The starting design was a 63-residue minibinder with two helices, both laid against a mostly helical patch of its target, an AP2 domain-containing protein from Aeromonas.

Target sequence: MKISKAALHSNYIRENYPANKRSISYRKRVHGVGINDADYVTKPLADGKREFCIAYRTWSNMMERAYGHNFHARRPTYAGVIVCDEWHSFMSFRAWFIRHHSDECELDKDLLVPGGKIYSPTTCAFIPVWLNNFCNDCSSSRGSYMRGVSFSKARLKFVAFCSDGSGRPVNLGRFKLESDAHEAWKSYKMQLAVKRKDEMDTIDERLFVGVVHLIKDAA

Starting binder sequence: MSALESEIASLIKMIALLQEAKKKNTSPKSQAQLDAAIKIFREELKEVIAALKKENARRGGRS

Here is the predicted structure of the unmutated complex.
Amino acid sequence: MKISKAALHSNYIRENYPANKRSISYRKRVHGVGINDADYVTKPLADGKREFCIAYRTWSNMMERAYGHNFHARRPTYAGVIVCDEWHSFMSFRAWFIRHHSDECELDKDLLVPGGKIYSPTTCAFIPVWLNNFCNDCSSSRGSYMRGVSFSKARLKFVAFCSDGSGRPVNLGRFKLESDAHEAWKSYKMQLAVKRKDEMDTIDERLFVGVVHLIKDAA
Amino acid sequence: MSALESEIASLIKMIALLQEAKKKNTSPKSQAQLDAAIKIFREELKEVIAALKKENARRGGRS
């Protein structure tokens, strides 16, 4: 059991900046739904500098994505996203955050349930930036060809490329058929996933199988 | 048809990769996770093979 730095800092803020009853009574619902029931000041002014509880920021951002009218105007694909009833309470979400947060990880609702419309303990995981990028590479669609495939006019063949996270795409070879190039890309993605399985398991035991589903469905 | 054959080859390669990973990841939890992943690809493989057989029969395809 290892508590993240953000979780430790949230505990520090809670211990050092209790909220008074008057300030709590003036709190409004967050995006019309969220209840800020913190017994502490989540964004204290310390030594002339605003600190903030990352658990609260994570929760507030989640509420904005689900229920924020201005956010929906900018990001219409979030229409219909909801937060489970338990997480309408900030302190309930915070308890889950403290138990599950890992260093350098951000809240994700899409890996475990692709195209997910609900934030909840069963749909959400904290994932690191590299895994978010890995998953985005599987799900974004661009160009005329299958995932990981381009065409070389000079060689009149399809070329499979895949990032391994080192900053340069890995050339997986040239293929007469687009589908064979895509197959090479998928196989390489699986190799990368297996190589980093232990890291994913350390963060959340559900991540690896979620990635397997994502790779299976990549087109 | 070529796309279905490429999918079959890909699924077989990914199953083999996962089977090889089971040799190095001996804990019961890792074995269960890798078995679940293999099952995912085996179920998809069955569907793609069935689709290929149906396509070959429709075209009058012979072995």

On the binder's first helix, S6 hydrogen-bonded to the target's S179 and D180, while M14, L17 and L18 gathered around the target's M190. On the second helix, S30 and Q33 hydrogen-bonded to the target's K197, and L34, A37, I40 and F41 covered a largely nonpolar stretch that included the target's F208 and V212.

All structures and binding changes described here were computed from predicted interfaces, and none was measured. Each round made one swap in the best design so far, called the parent, and was compared with it.

## Round 1: position 34

The first swap, L to Y at position 34 on the second helix, was expected to help binding. Leucine had rested against the target's K197 and F208, and tyrosine kept both partners. An aromatic ring offers a broad surface to a phenylalanine and to the carbon stem of a lysine, while a hydroxyl tolerates polar surroundings, so tyrosine may have suited this mixed site better.

The first helix also changed its contacts: the binder's A21 met the target's V194 as L17 left it, and S6 lost touch with the target's S179. The design with Y34 became the parent.

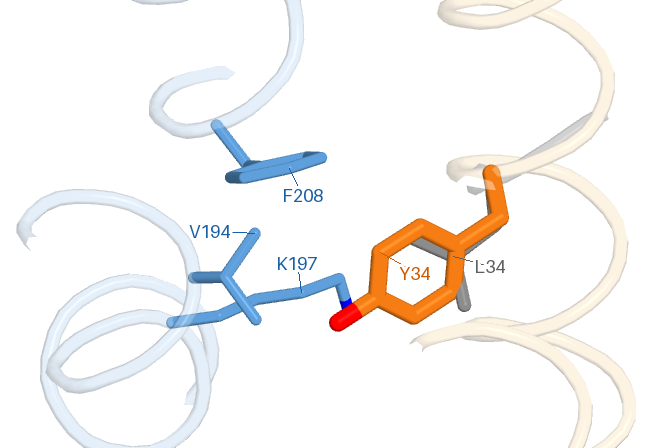
L to Y at position 34, with the old side chain in gray, the new one in orange and the target's V194, K197 and F208 in blue. The close-ups each come from a single predicted structure, whose polar contacts are dashed; the text goes by what most predictions agree on, which may be fewer bonds.

## Round 2: position 14

Changing M to F at position 14, on the first helix, was expected to hurt badly. Methionine had lain against the target's K186 and M190. Phenylalanine touched both and added S187, so lost contacts did not explain the result. A flexible methionine can bend to fit a tight space, and a rigid ring may have been unable to. The parent kept M14.

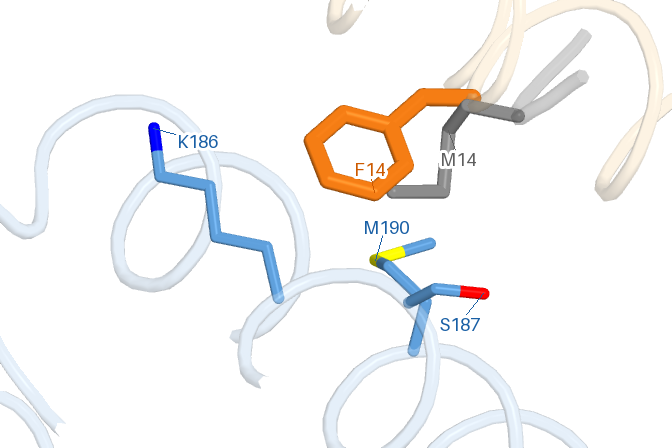
M to F at position 14, beside the target's K186, S187 and M190.

## Round 3: position 41

With F to L at position 41, the prediction was that the swap would help. Leucine met the same target residues as phenylalanine had, namely M190, V212 and K216. On the other helix, the binder's S6 recovered its hydrogen bond to the target's S179 and settled against S179 and D180, while A21 drew away from the target's V194.

Perhaps the smaller side chain, still hydrophobic enough for this site, let both helices seat more comfortably. The design carrying Y34 and L41 became the parent.

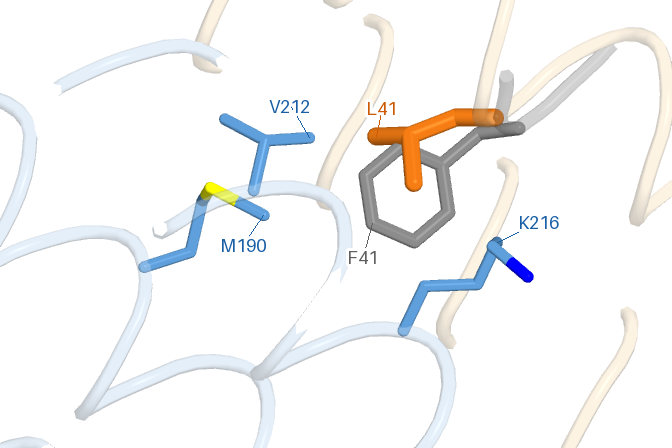
F to L at position 41, among the target's M190, V212 and K216.

## Round 4: position 7

Swapping E to Q at position 7 was expected to make little difference. The binder's glutamate had sat against the target's E183, bringing two negative charges together. Glutamine kept the contact and removed the charge. That looked like a sensible repair, but the repulsion may have been weak to begin with, since water screens charges at a protein's surface. E7 stayed.

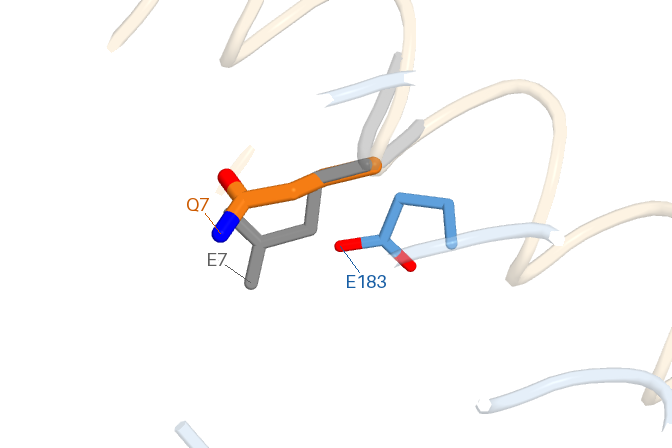
E to Q at position 7, next to the target's E183.

## Round 5: position 17

Predicted binding held steady after L to I at position 17. Leucine had touched the target's M190, Q191 and V194, and isoleucine, which branches closer to the backbone, reached only M190 and Q191. The binder's A21 took up the contact with V194, which may have offset the loss, and its E7 no longer crowded the charge of the target's E183. The parent was unchanged.

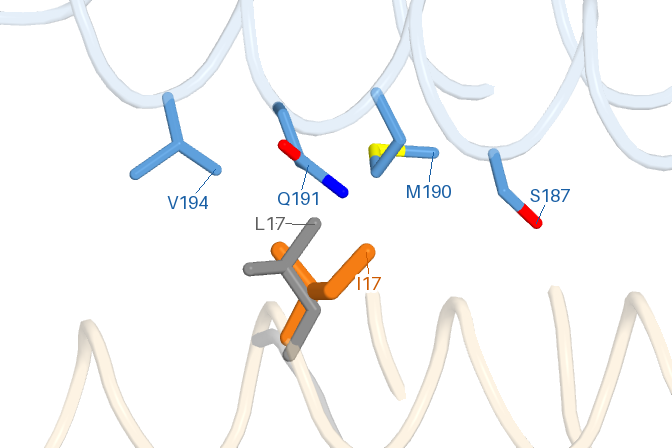
L to I at position 17, facing the target's S187, M190, Q191 and V194.

## Round 6: position 29

A charge reversal, K to E at position 29, was expected neither to help nor to hurt. This second-helix lysine had formed a salt bridge with the target's E205 in the starting design, but only grazed it in the parent. Glutamate found no lasting partner on the target. With so little contact to lose, the sign of the charge apparently mattered little, and K29 remained.

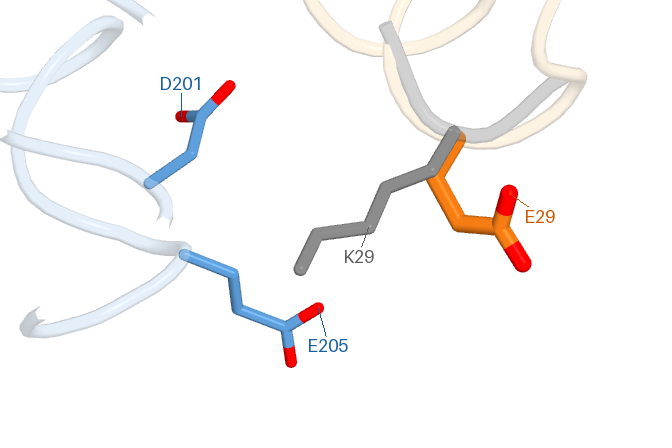
K to E at position 29, with the target's D201 and E205.

## Round 7: position 7

The swap of E to R at position 7 left the prediction about where it was. Arginine kept glutamate's contact with the target's E183, no longer repelled it, and hydrogen-bonded to the backbone of the target's K216. It also brought its positive charge near the target's K186. These effects may have cancelled, although the similar result with glutamine suggested that this position was simply indifferent to charge. The parent kept E7.

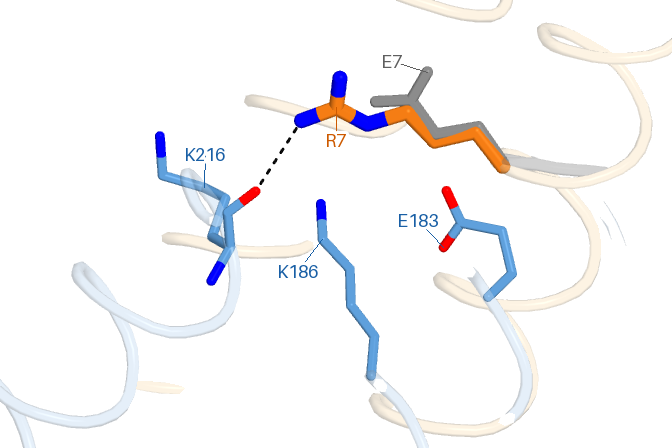
E to R at position 7, with the target's E183, K186 and K216.

## Round 8: position 44

No real change was expected from E to F at position 44, on the second helix. Glutamate had both leaned on the target's K216 and formed a salt bridge with it. Phenylalanine gave up the bridge but still lay against the lysine. Either the ring made up the difference or the charge pair had been worth little. The swap was not carried forward.

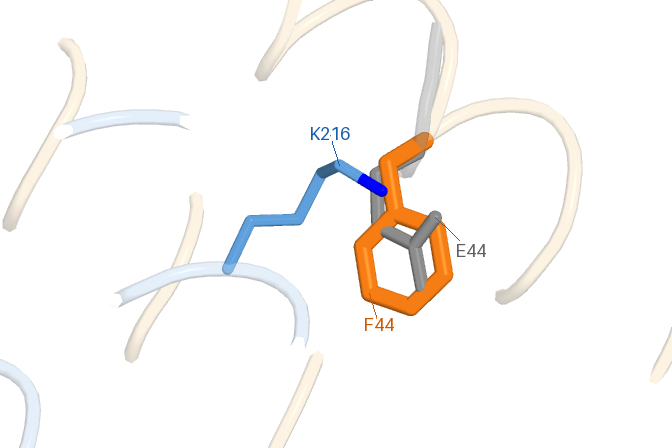
E to F at position 44, alongside the target's K216.

## Round 9: position 30

The design with S to N at position 30 was predicted to bind about as well as the parent. Serine's hydroxyl had hydrogen-bonded to the target's K197, and asparagine did the same. Both side chains offer an oxygen to a lysine's amino group, which probably made them interchangeable here. S30 was retained.

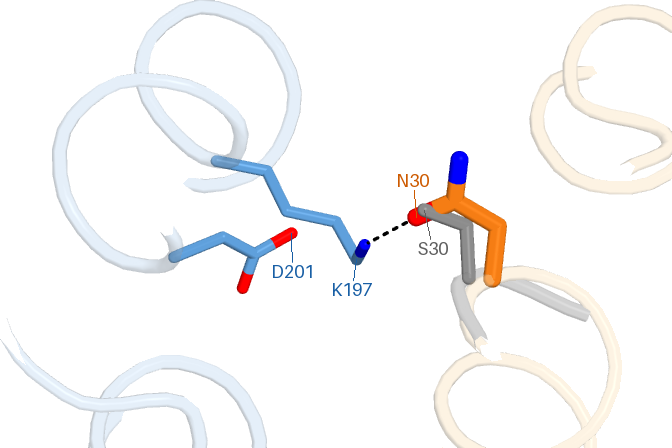
S to N at position 30, near the target's K197 and D201.

## Round 10: position 2

At the start of the first helix, S to H at position 2 had no appreciable expected effect. Serine had only brushed the target's L177 and S179, whereas the longer histidine rested on L177 and hydrogen-bonded to the target's D180. Helix ends are often mobile and exposed to water, which may be why the new contacts earned nothing. The parent stood.

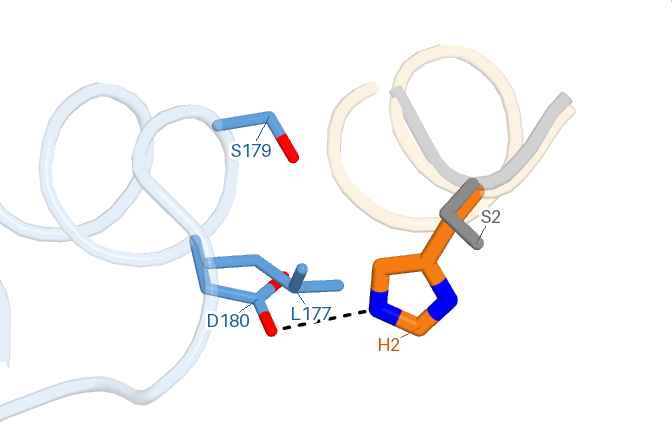
S to H at position 2, with the target's L177, S179 and D180.

## Round 11: position 6

Going from S to Y at position 6 was expected to hurt. Serine had nestled against the target's S179 and D180 and hydrogen-bonded to both. Tyrosine still touched them and extended to E183, but made neither bond, and the binder's S10 lost its hydrogen bond to the target's S187. Tyrosine carries its hydroxyl far from the backbone, probably too far to stand in for serine's at such close quarters. S6 stayed.

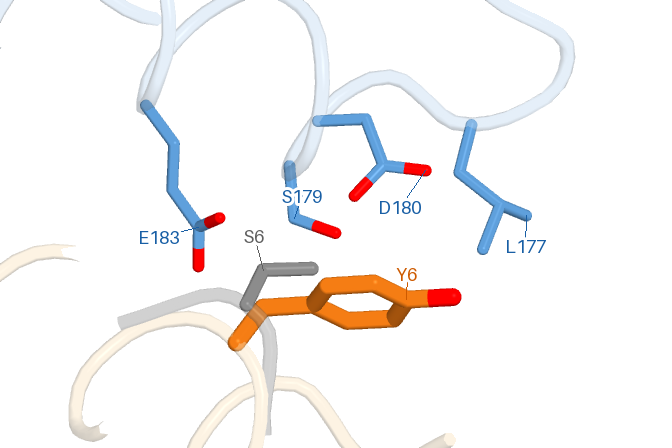
S to Y at position 6, beside the target's L177, S179, D180 and E183.

## Round 12: position 6

The swap of S to D at position 6 was expected to hurt as well. Aspartate held on to the target's S179, hydrogen bond included, but lost D180. Nearby, the binder's E7 left the target's E183 and S10 lost its hydrogen bond to that residue, while K13 gained a salt bridge with it and A21 met the target's V194.

Aspartate cannot normally donate a hydrogen bond to another carboxylate and would tend to repel it. Both replacements for S6 had lost the bond to D180, suggesting that a small, neutral donor mattered here. The parent again kept serine.

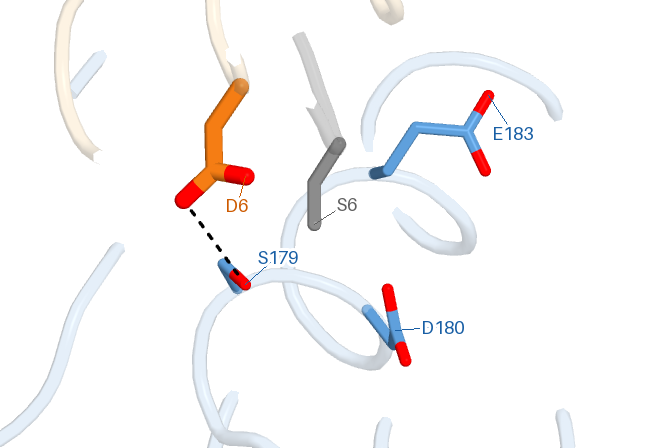
S to D at position 6, beside the target's S179, D180 and E183.

## Round 13: position 33

Replacing Q with E at position 33 came out roughly neutral for predicted binding. Glutamine had hydrogen-bonded to the target's K197 and D201 and to the backbone of E205. Glutamate stayed against K197 and traded those bonds for a salt bridge with it, while placing a negative charge near the acidic D201 and E205. Attraction and repulsion plausibly balanced, and Q33 was kept.

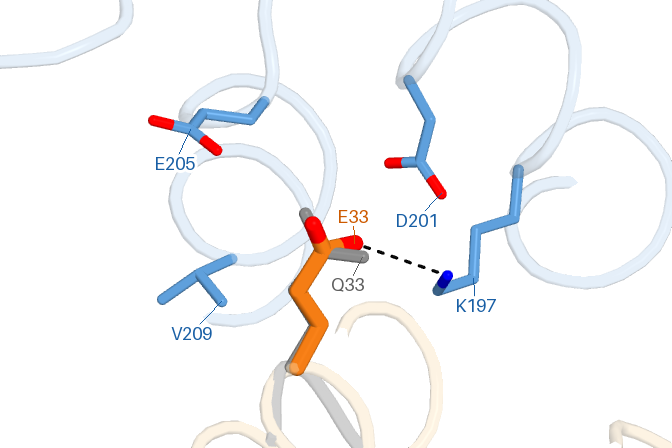
Q to E at position 33, among the target's K197, D201, E205 and V209.

## Round 14: position 37

The model indicated that A to L at position 37 would hurt. Alanine had touched only the target's V212, while leucine also reached F208, V209 and H213. Across on the first helix, the binder's E7 left the target's E183 and S10 lost its bond to S187, although A21 gained V194.

A larger hydrophobic group might seem ideal for this surface, but it may have acted as a wedge and disturbed the fit elsewhere. A37 remained in the parent.

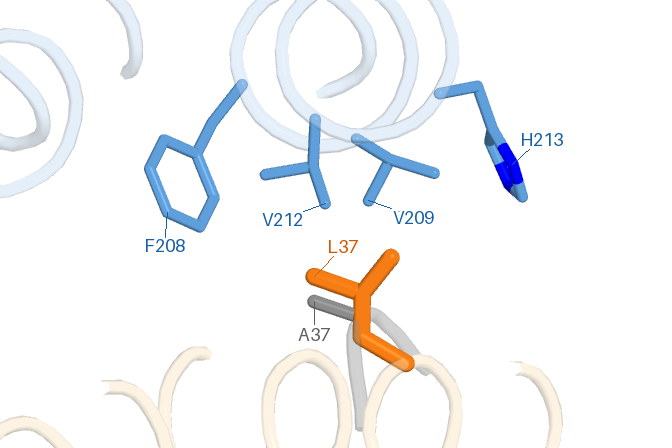
A to L at position 37, against the target's F208, V209, V212 and H213.

## Round 15: position 23

Trimming K to A at position 23, late in the first helix, was expected to leave binding much the same. Neither side chain made a persistent contact with the target, and both are comfortable in a helix, so there was probably little for the swap to alter. It was set aside.

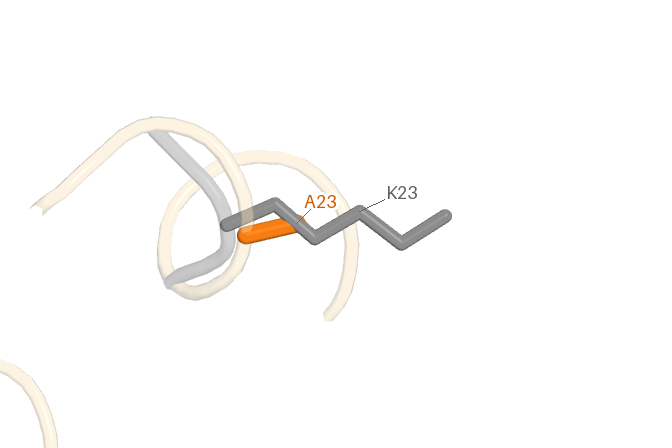
K to A at position 23, with no target residue near enough to be drawn.

## Round 16: position 36

For A to V at position 36, the expected effect was negligible. Alanine had just skimmed the target's V209, and valine made fuller contact with it, while the binder's Q33 lost its hydrogen bond to the target's D201. There seemed to be room for extra bulk here but no net reward for it. The parent kept A36.

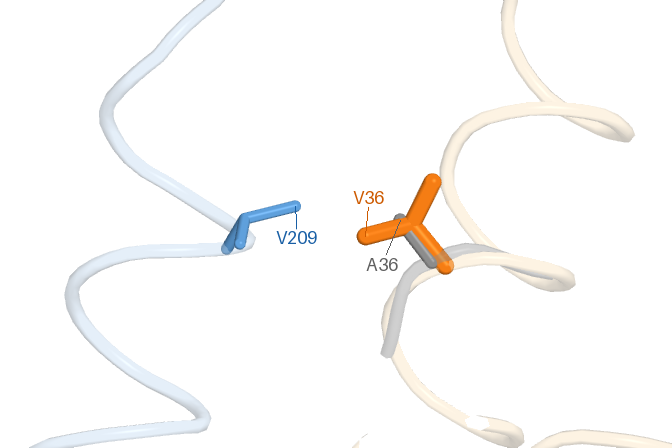
A to V at position 36, next to the target's V209.

## Round 17: position 17

The swap of L to T at position 17 was not expected to shift binding appreciably. The smaller, more polar threonine kept only the target's Q191, giving up leucine's contacts with M190 and V194. Together with the isoleucine result, this suggested that position 17 contributed less than its contacts implied. L17 stayed.

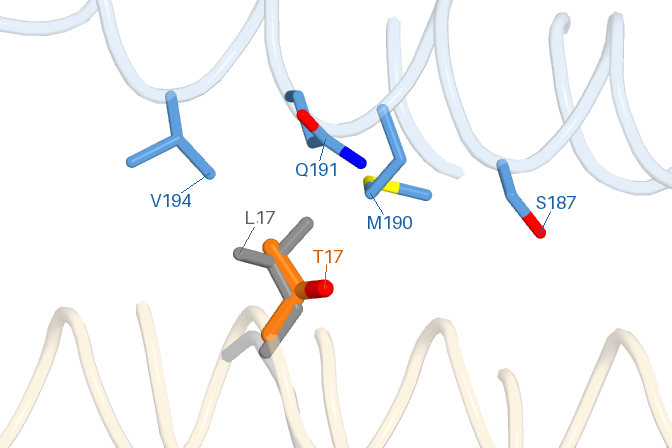
L to T at position 17, facing the target's S187, M190, Q191 and V194.

## The final design

The best design overall was the one from round 3, carrying L to Y at position 34 and F to L at position 41. It was expected to bind better than the starting design, and its interface was predicted with confidence.

Final binder sequence: MSALESEIASLIKMIALLQEAKKKNTSPKSQAQYDAAIKILREELKEVIAALKKENARRGGRS

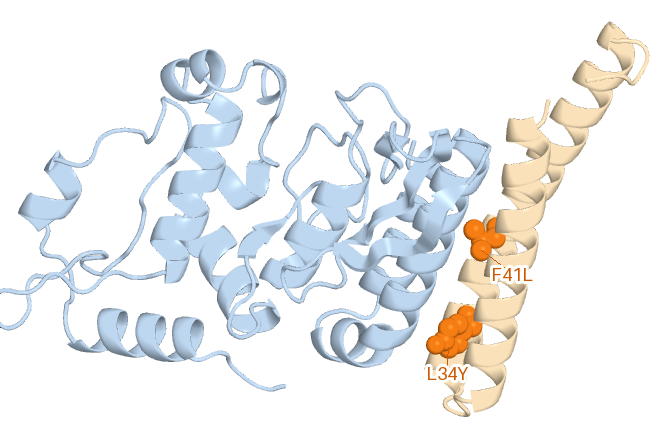
The whole final complex, with the target in pale blue, the binder in pale orange and the side chains that differ from the start as orange spheres.

## What the target wants

The predictions favored a carefully sized hydrophobic center on the binder: tyrosine over leucine at position 34, against the target's K197 and F208; leucine over phenylalanine at 41, against M190, V212 and K216; flexible methionine at 14, against K186, S187 and M190; and small alanine at 37, against V212. At position 6 they favored serine, able to hydrogen-bond to both S179 and D180 on the target.

Binder positions 30 and 33 engaged the target's K197 with either of the polar side chains tried at each, and positions 2, 7, 17, 23, 29, 36 and 44 also tolerated their swaps without gain. The choices to avoid were phenylalanine at 14 above all, then leucine at 37 and tyrosine or aspartate at 6. Reaching more target residues did not by itself improve predicted binding, and both helpful swaps changed a side chain's size and shape while keeping its partners.